Binder substitutions at a mixed aromatic and polar site on a KTSC domain protein

A surface that sets aromatic rings beside hydroxyl groups and charged side chains poses a chemical problem: a binder must cover the nonpolar parts while compensating any polar groups it cuts off from water. Such a site lies on a KTSC domain-containing protein from Comamonas, approached here with a 93-residue helical minibinder. All structures and effects on binding described here are computed, and none has been measured.

The target sequence, possibly one domain of the protein, is: MEAPTQPFPGGVDMEIRQLHSSAISRAGFDAQTGVLRIWFTSDPAQGYDFFRVPPAVWQGLLSAPSAGRYFHAHIEKQYAAR

The starting binder is: MSELERAMAEFERIVDRAESPEQMYEDLKKLHKKAKEVHRRAPTEMAQKFVDLVYDFIIQAKYVKSIKKVKRAARRAFKEYKREYKRWLRENQ

In silico complex, binder last:
Amino acid sequence: MEAPTQPFPGGVDMEIRQLHSSAISRAGFDAQTGVLRIWFTSDPAQGYDFFRVPPAVWQGLLSAPSAGRYFHAHIEKQYAAR
Amino acid sequence: MSELERAMAEFERIVDRAESPEQMYEDLKKLHKKAKEVHRRAPTEMAQKFVDLVYDFIIQAKYVKSIKKVKRAARRAFKEYKREYKRWLRENQ
């Protein structure tokens, strides 16, 4: 079994939250780098990264009535990976 | 059978027949338009939740490469939705 490696940068400080959503099982945010990581319920082992995400958008995702709707409206188009 | 129930049956059919994420994505986009119209005509809590359910799997079909994983998750989520729908029907009749 491999021991966890120490990621650079941002991996140490990523806040990860479980969500009650049929789209998104959990999400993580690294405030130092602005990286948002999304895990979909279909594939909880694979994260998808979005970059330059403001903390306000992270907080909005956590409080949204529908995480999937919020993702579409505020994240997918505006902060898409690369 | 209500308009919502017909749309629900179509969701299940789309999930069952899907052979690729691309096929599911396209079929669910068409269903999503119908689901929004169903909600517009009868704006119930369960119609809104169905619109959200369809959209949740459009997203996942776009990002998740394994159709098997998407289908499994979609069936699980739809089972939960159907349980809620049945409870809602009892409470609103």

The binder makes most of its contacts through its third helix. Its Ile59 and Tyr63 lie against the target's aromatic rings, Asp56 and Gln60 meet the target's serine-bearing loops, and Tyr55 rests on target His72. Binder Asp52, Lys62 and Lys69 form salt bridges with target Arg69, Glu76 and Asp43, respectively. Every substitution is made in the binder and judged against the running best.

The first trial, p.Tyr55Leu/p.Gln60Met/p.Tyr63Phe, gives a much higher predicted affinity. Leu55 gives up the tyrosine's hydrogen bond to target His72 and packs against both His72 and Arg69. Met60 covers target Ala23, Phe40 and Ser42 but loses the glutamine's hydrogen bonds. Phe63 stays among target Phe40, Tyr48, Phe50 and Phe71, without the former hydrogen bonds to Glu76 and Tyr48. This trial alone cannot apportion the gain, and all three substitutions pass into the running best.

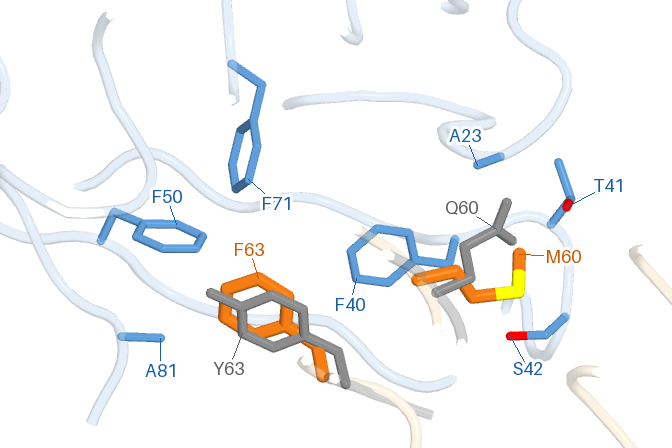
Binder p.Tyr63Phe and p.Gln60Met near target Ala23, Phe40, Ser42, Phe50 and Phe71, with old side chains gray, new ones orange and target residues blue. These views use one predicted model apiece and draw its polar contacts as dashes; the text follows the consensus of the predictions, so the two can differ.

With p.Gln48Phe, predicted affinity is essentially unchanged. The glutamine only grazes target Arg69, whereas the phenylalanine packs against it. Aromatic rings often pair well with arginine, but this peripheral contact appears to add little, and Gln48 stays.

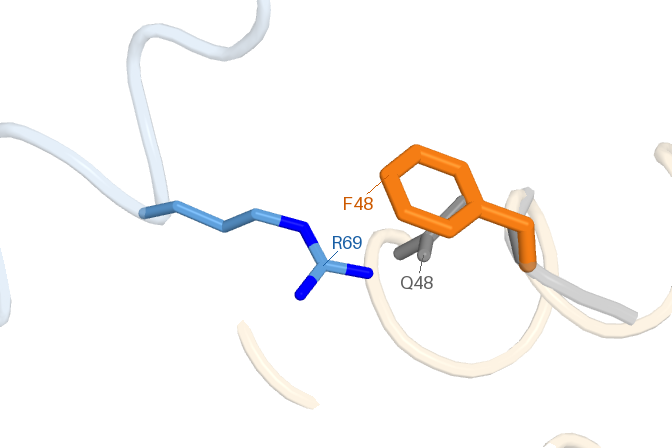
Binder p.Gln48Phe beside target Arg69.

The combination p.Leu53Val/p.Asp56Ser/p.Ala73Lys is expected to reduce affinity sharply. No reliable bound arrangement emerges, so the new contacts are unknown. Beforehand, Leu53 hardly reaches the target, Asp56 hydrogen-bonds to target Ser21 and the Ser22 backbone, and Ala73 sits against target Ser42. Shortening the aspartate or crowding that loop with lysine could each be responsible, and the variant is discarded.

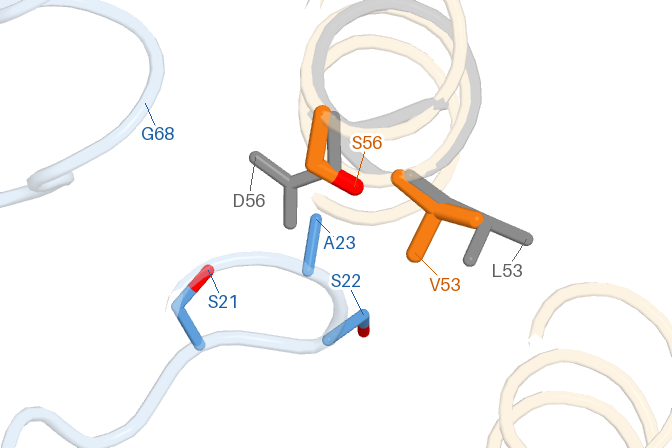
Binder p.Asp56Ser and p.Leu53Val, laid onto the earlier design's pose, near target Ser21, Ser22 and Ala23.

Under p.Met60Gln, the modelled interaction gets stronger. The restored glutamine still packs against target Ala23 and Phe40, and adds hydrogen bonds to the backbone of Ser22, Thr41 and Ser42 and to the latter two side chains. Its amide both donates and accepts hydrogen bonds, which probably satisfies loop groups that methionine merely covers. Nearby, binder Asp56 shifts its bonding to the Ser22 side chain. Gln60 is carried forward with Leu55 and Phe63 as the running best.

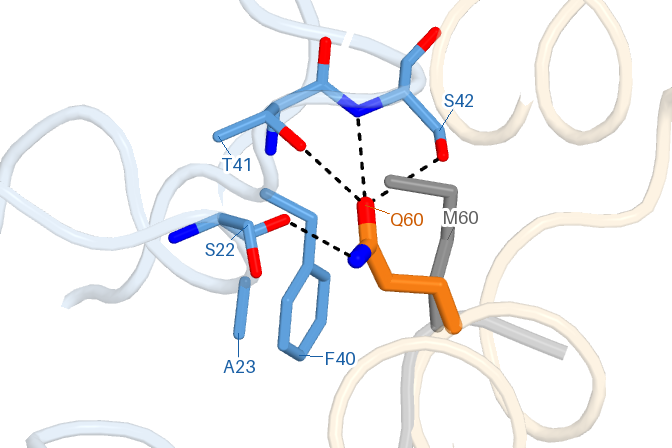
Binder p.Met60Gln among target Ser22, Ala23, Phe40, Thr41 and Ser42.

The variant p.Phe63Leu/p.Phe78Leu/p.Glu80Lys is predicted to bind worse. Leu63 keeps contact with target Phe40 and Phe71 but loses the phenylalanine's reach to Tyr48, Phe50 and Glu76. Incomplete filling of this aromatic patch is a plausible cause. Binder positions 78 and 80, in the fourth helix, make no lasting target contact before or after, although they could affect the binder's own fold. None of the three is kept.

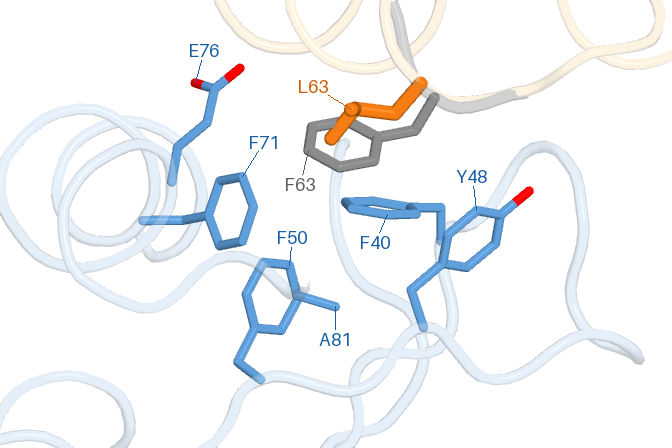
Binder p.Phe63Leu facing target Phe40, Tyr48, Phe50, Phe71 and Glu76.

Predicted affinity is much lower after p.Leu55Lys, and Leu55 is retained. The lysine packs on target His72 and hydrogen-bonds to it, but no longer lies against Arg69. Bringing a positive charge near that arginine may cost more than the new bond returns.

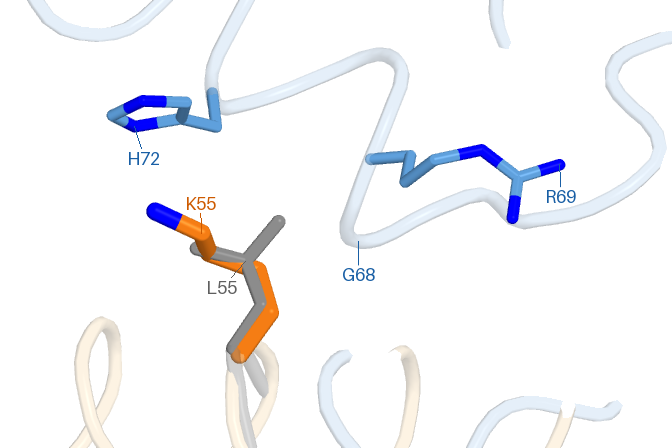
Binder p.Leu55Lys near target Gly68, Arg69 and His72.

With p.Leu55Tyr, the modelled interaction becomes far weaker. Tyrosine keeps the leucine's contacts with target Arg69 and His72, adds Gly68 and hydrogen-bonds to His72, so the contacts do not explain the loss. The large ring may sit awkwardly against this target helix. Because it reverses one earlier substitution in isolation, the trial supports Leu55 as an important part of the first gain, and leucine remains.

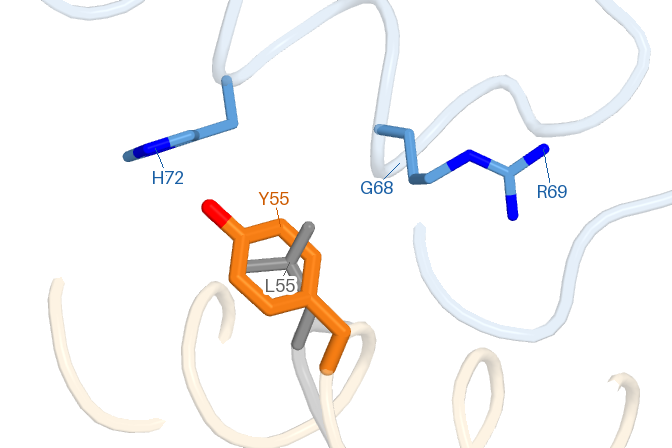
Binder p.Leu55Tyr against target Gly68, Arg69 and His72.

Next, p.Leu53Met/p.Phe57Trp/p.Arg76Tyr is expected to reduce affinity greatly. All three original binder residues only skim the target's loops. Afterwards, Met53 and Tyr76 have no persistent contact, while Trp57 presses on target Ser42. Binder Gln60 loses its bond to the target Thr41 backbone, and binder Asp56 and Val64 lose some packing. Added bulk may disturb the neighboring polar contacts, but no single substitution can be blamed, and all are dropped.

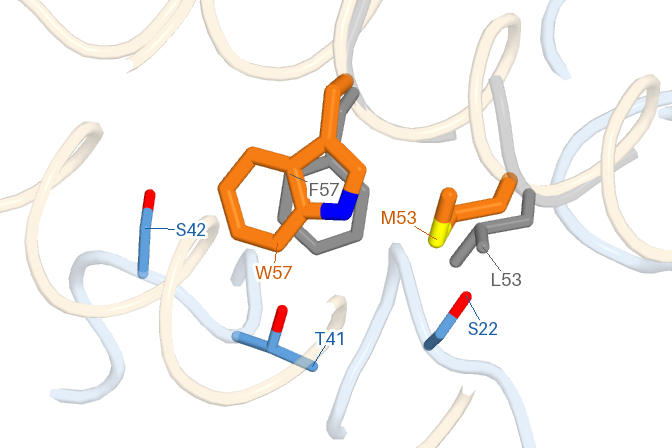
Binder p.Phe57Trp and p.Leu53Met near target Ser22, Thr41 and Ser42.

The design carrying p.Asp56Glu is predicted to bind much worse. Glutamate preserves the charge, the hydrogen bond to target Ser22 and the packing on Ser22 and Ala23. However, binder Gln60 again loses its bond to the Thr41 backbone, and binder Val64 leaves target Ser42. The extra methylene probably upsets the spacing between helix and loops, and Asp56 is kept.

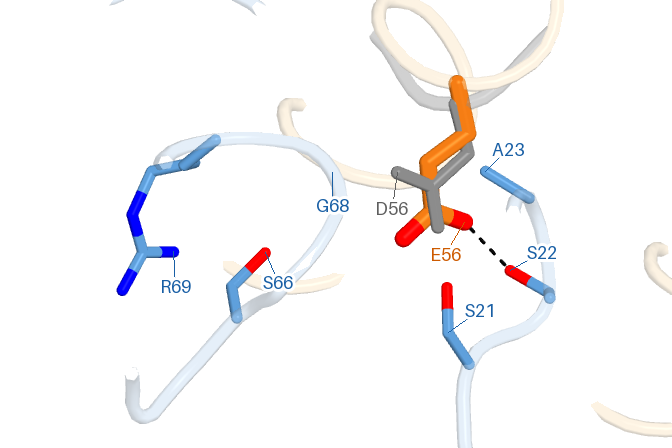
Binder p.Asp56Glu near target Ser21, Ser22, Ala23 and Arg69.

The substitution p.Leu55Gln leaves the modelled interaction about as strong as before. Glutamine packs on target His72 but not Arg69, so the leucine's arginine contact seems dispensable. Taken with lysine and tyrosine, this suggests that the position suits an uncharged side chain of moderate size, polar or not. The running best keeps Leu55.

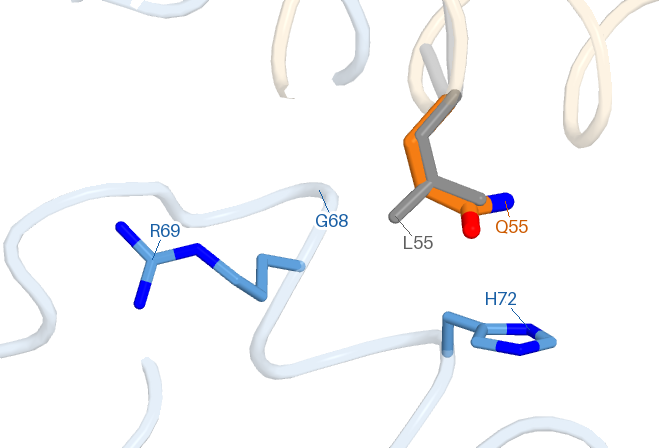
Binder p.Leu55Gln beside target Gly68, Arg69 and His72.

For p.Ala73Leu, predicted affinity is lower. Leucine extends the alanine's contact with target Ser42 to Thr41, while binder Gln60 loses its bond to the Thr41 side chain and binder Val64 loses its packing on Ser42. The fourth helix apparently has little room to spare against this loop, and alanine stays.

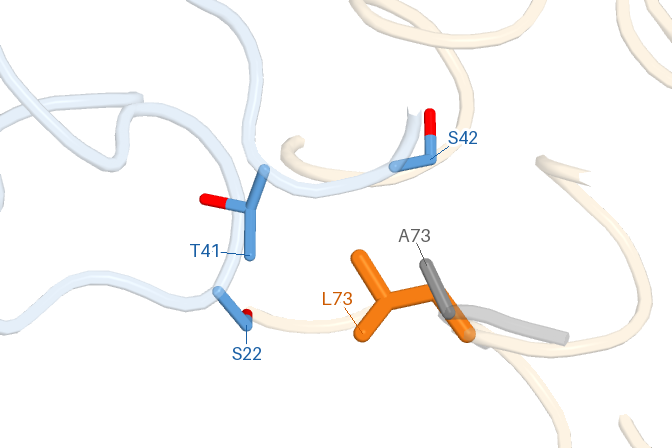
Binder p.Ala73Leu next to target Thr41 and Ser42.

Together, p.Phe57Met/p.Gln60Asn/p.Phe63Tyr make no clear difference to predicted affinity. Met57 packs on target Ser22, which phenylalanine only brushed. Asn60 keeps the hydrogen bonds to target Thr41 and Ser42 and bonds to the Ala23 backbone in place of Ser22, but loses the packing on Ala23 and Phe40. Tyr63 gains a hydrogen bond to target Glu76 and loses contact with Phe50. Preserving an amide and an aromatic ring may be sufficient, though opposing effects could also cancel. The running best is unchanged.

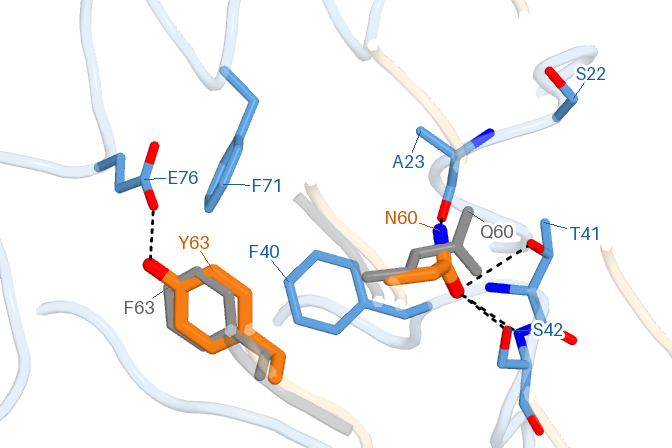
Binder p.Gln60Asn and p.Phe63Tyr among target Ala23, Phe40, Thr41, Ser42, Phe71 and Glu76.

The variant p.Ile59Arg is predicted to bind far worse and is set aside. Isoleucine fits against target Phe40, Gly68 and Phe71, whereas the arginine variant has no dependable bound structure. A long, charged side chain probably cannot be accommodated in this nonpolar center.

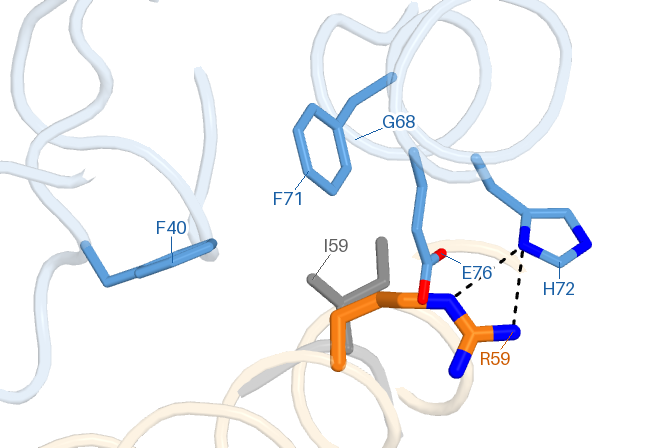
Binder p.Ile59Arg near target Phe40, Gly68 and Phe71.

Little change in affinity is expected from p.Lys69Ala. The binder loses its packing and salt bridge with target Asp43, and the alanine scarcely reaches target Ser42. An ion pair at the rim competes with water, which may explain its small worth here. With nothing gained, Lys69 remains.

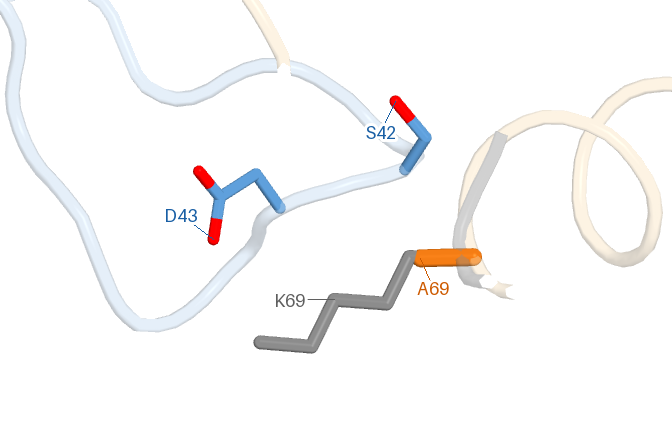
Binder p.Lys69Ala near target Ser42 and Asp43.

The modelled interaction gets much weaker with p.Asp56Glu/p.Gln60Arg/p.Phe63Thr, which is not adopted. The binder cannot be placed on the target with confidence. The replaced residues supplied hydrogen bonds to both target loops and much of the aromatic packing. Glu56 is already unfavorable alone, so the separate costs of Arg60 and Thr63 cannot be read from this result.

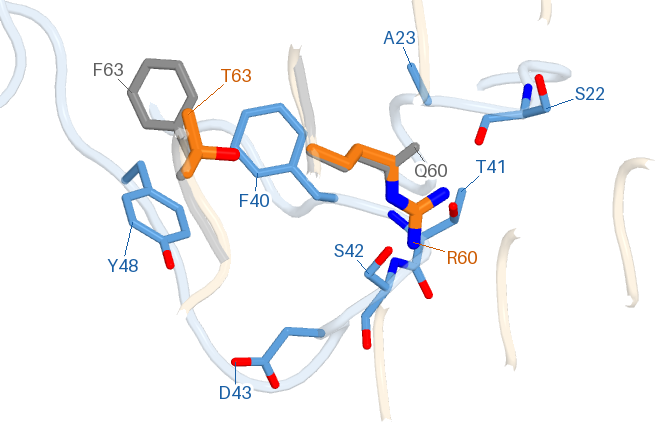
Binder p.Gln60Arg and p.Phe63Thr, laid onto the earlier design's pose, near target Ser22, Phe40, Thr41, Ser42 and Tyr48.

Introducing p.Gln60Leu is expected to reduce affinity substantially. Leucine packs on target Ala23, Phe40 and Ser42 but makes none of the glutamine's hydrogen bonds, and new packing by binder Phe57 and Lys69 evidently does not compensate. As with methionine, covering the loops' polar groups without pairing them is the likely penalty. Gln60 stays.

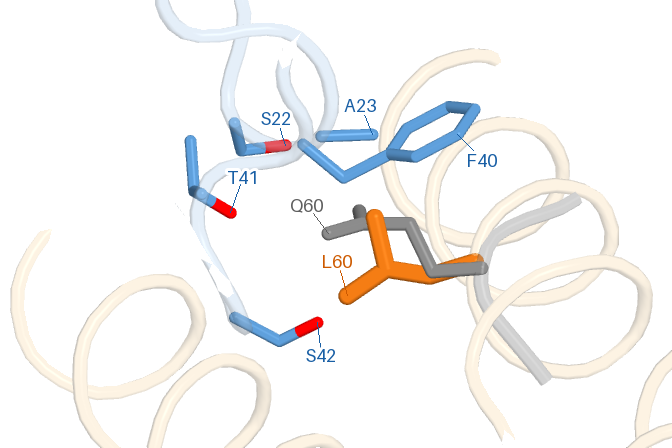
Binder p.Gln60Leu among target Ser22, Ala23, Phe40, Thr41 and Ser42.

The best design overall is that of the fourth trial, which differs from the start by p.Tyr55Leu/p.Tyr63Phe. It has a confidently modelled interface and is predicted to bind far better than the starting binder.

Its sequence is: MSELERAMAEFERIVDRAESPEQMYEDLKKLHKKAKEVHRRAPTEMAQKFVDLVLDFIIQAKFVKSIKKVKRAARRAFKEYKREYKRWLRENQ

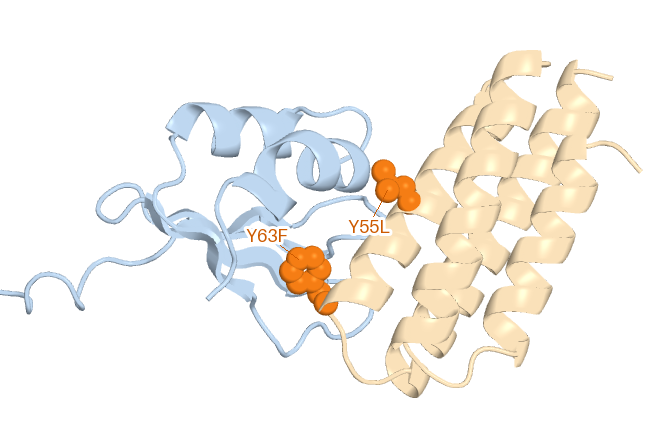
The whole final complex, with the target pale blue, the binder pale orange and the side chains that differ from the start shown as orange spheres.

Against this target, the predictions favor a nonpolar center flanked by closely fitted polar contacts. Binder position 59 suits a hydrophobic side chain such as isoleucine against target Phe40 and Phe71, and position 63 appears to need an aromatic ring that also reaches Tyr48. Position 60 favors an amide, with glutamine best supported, to bond with the target loops around Ser22, Thr41 and Ser42, while position 56 favors the short reach of aspartate. Position 55 accepts leucine or glutamine beside target His72, and position 73 is best left small. At the rim, an aromatic ring at binder position 48 or the salt bridge from binder Lys69 matters little. The predictions argue against arginine at 59, lysine or tyrosine at 55, a purely hydrophobic side chain at 60, and added length or bulk at 56 and 73, even where the larger residue touches more of the target.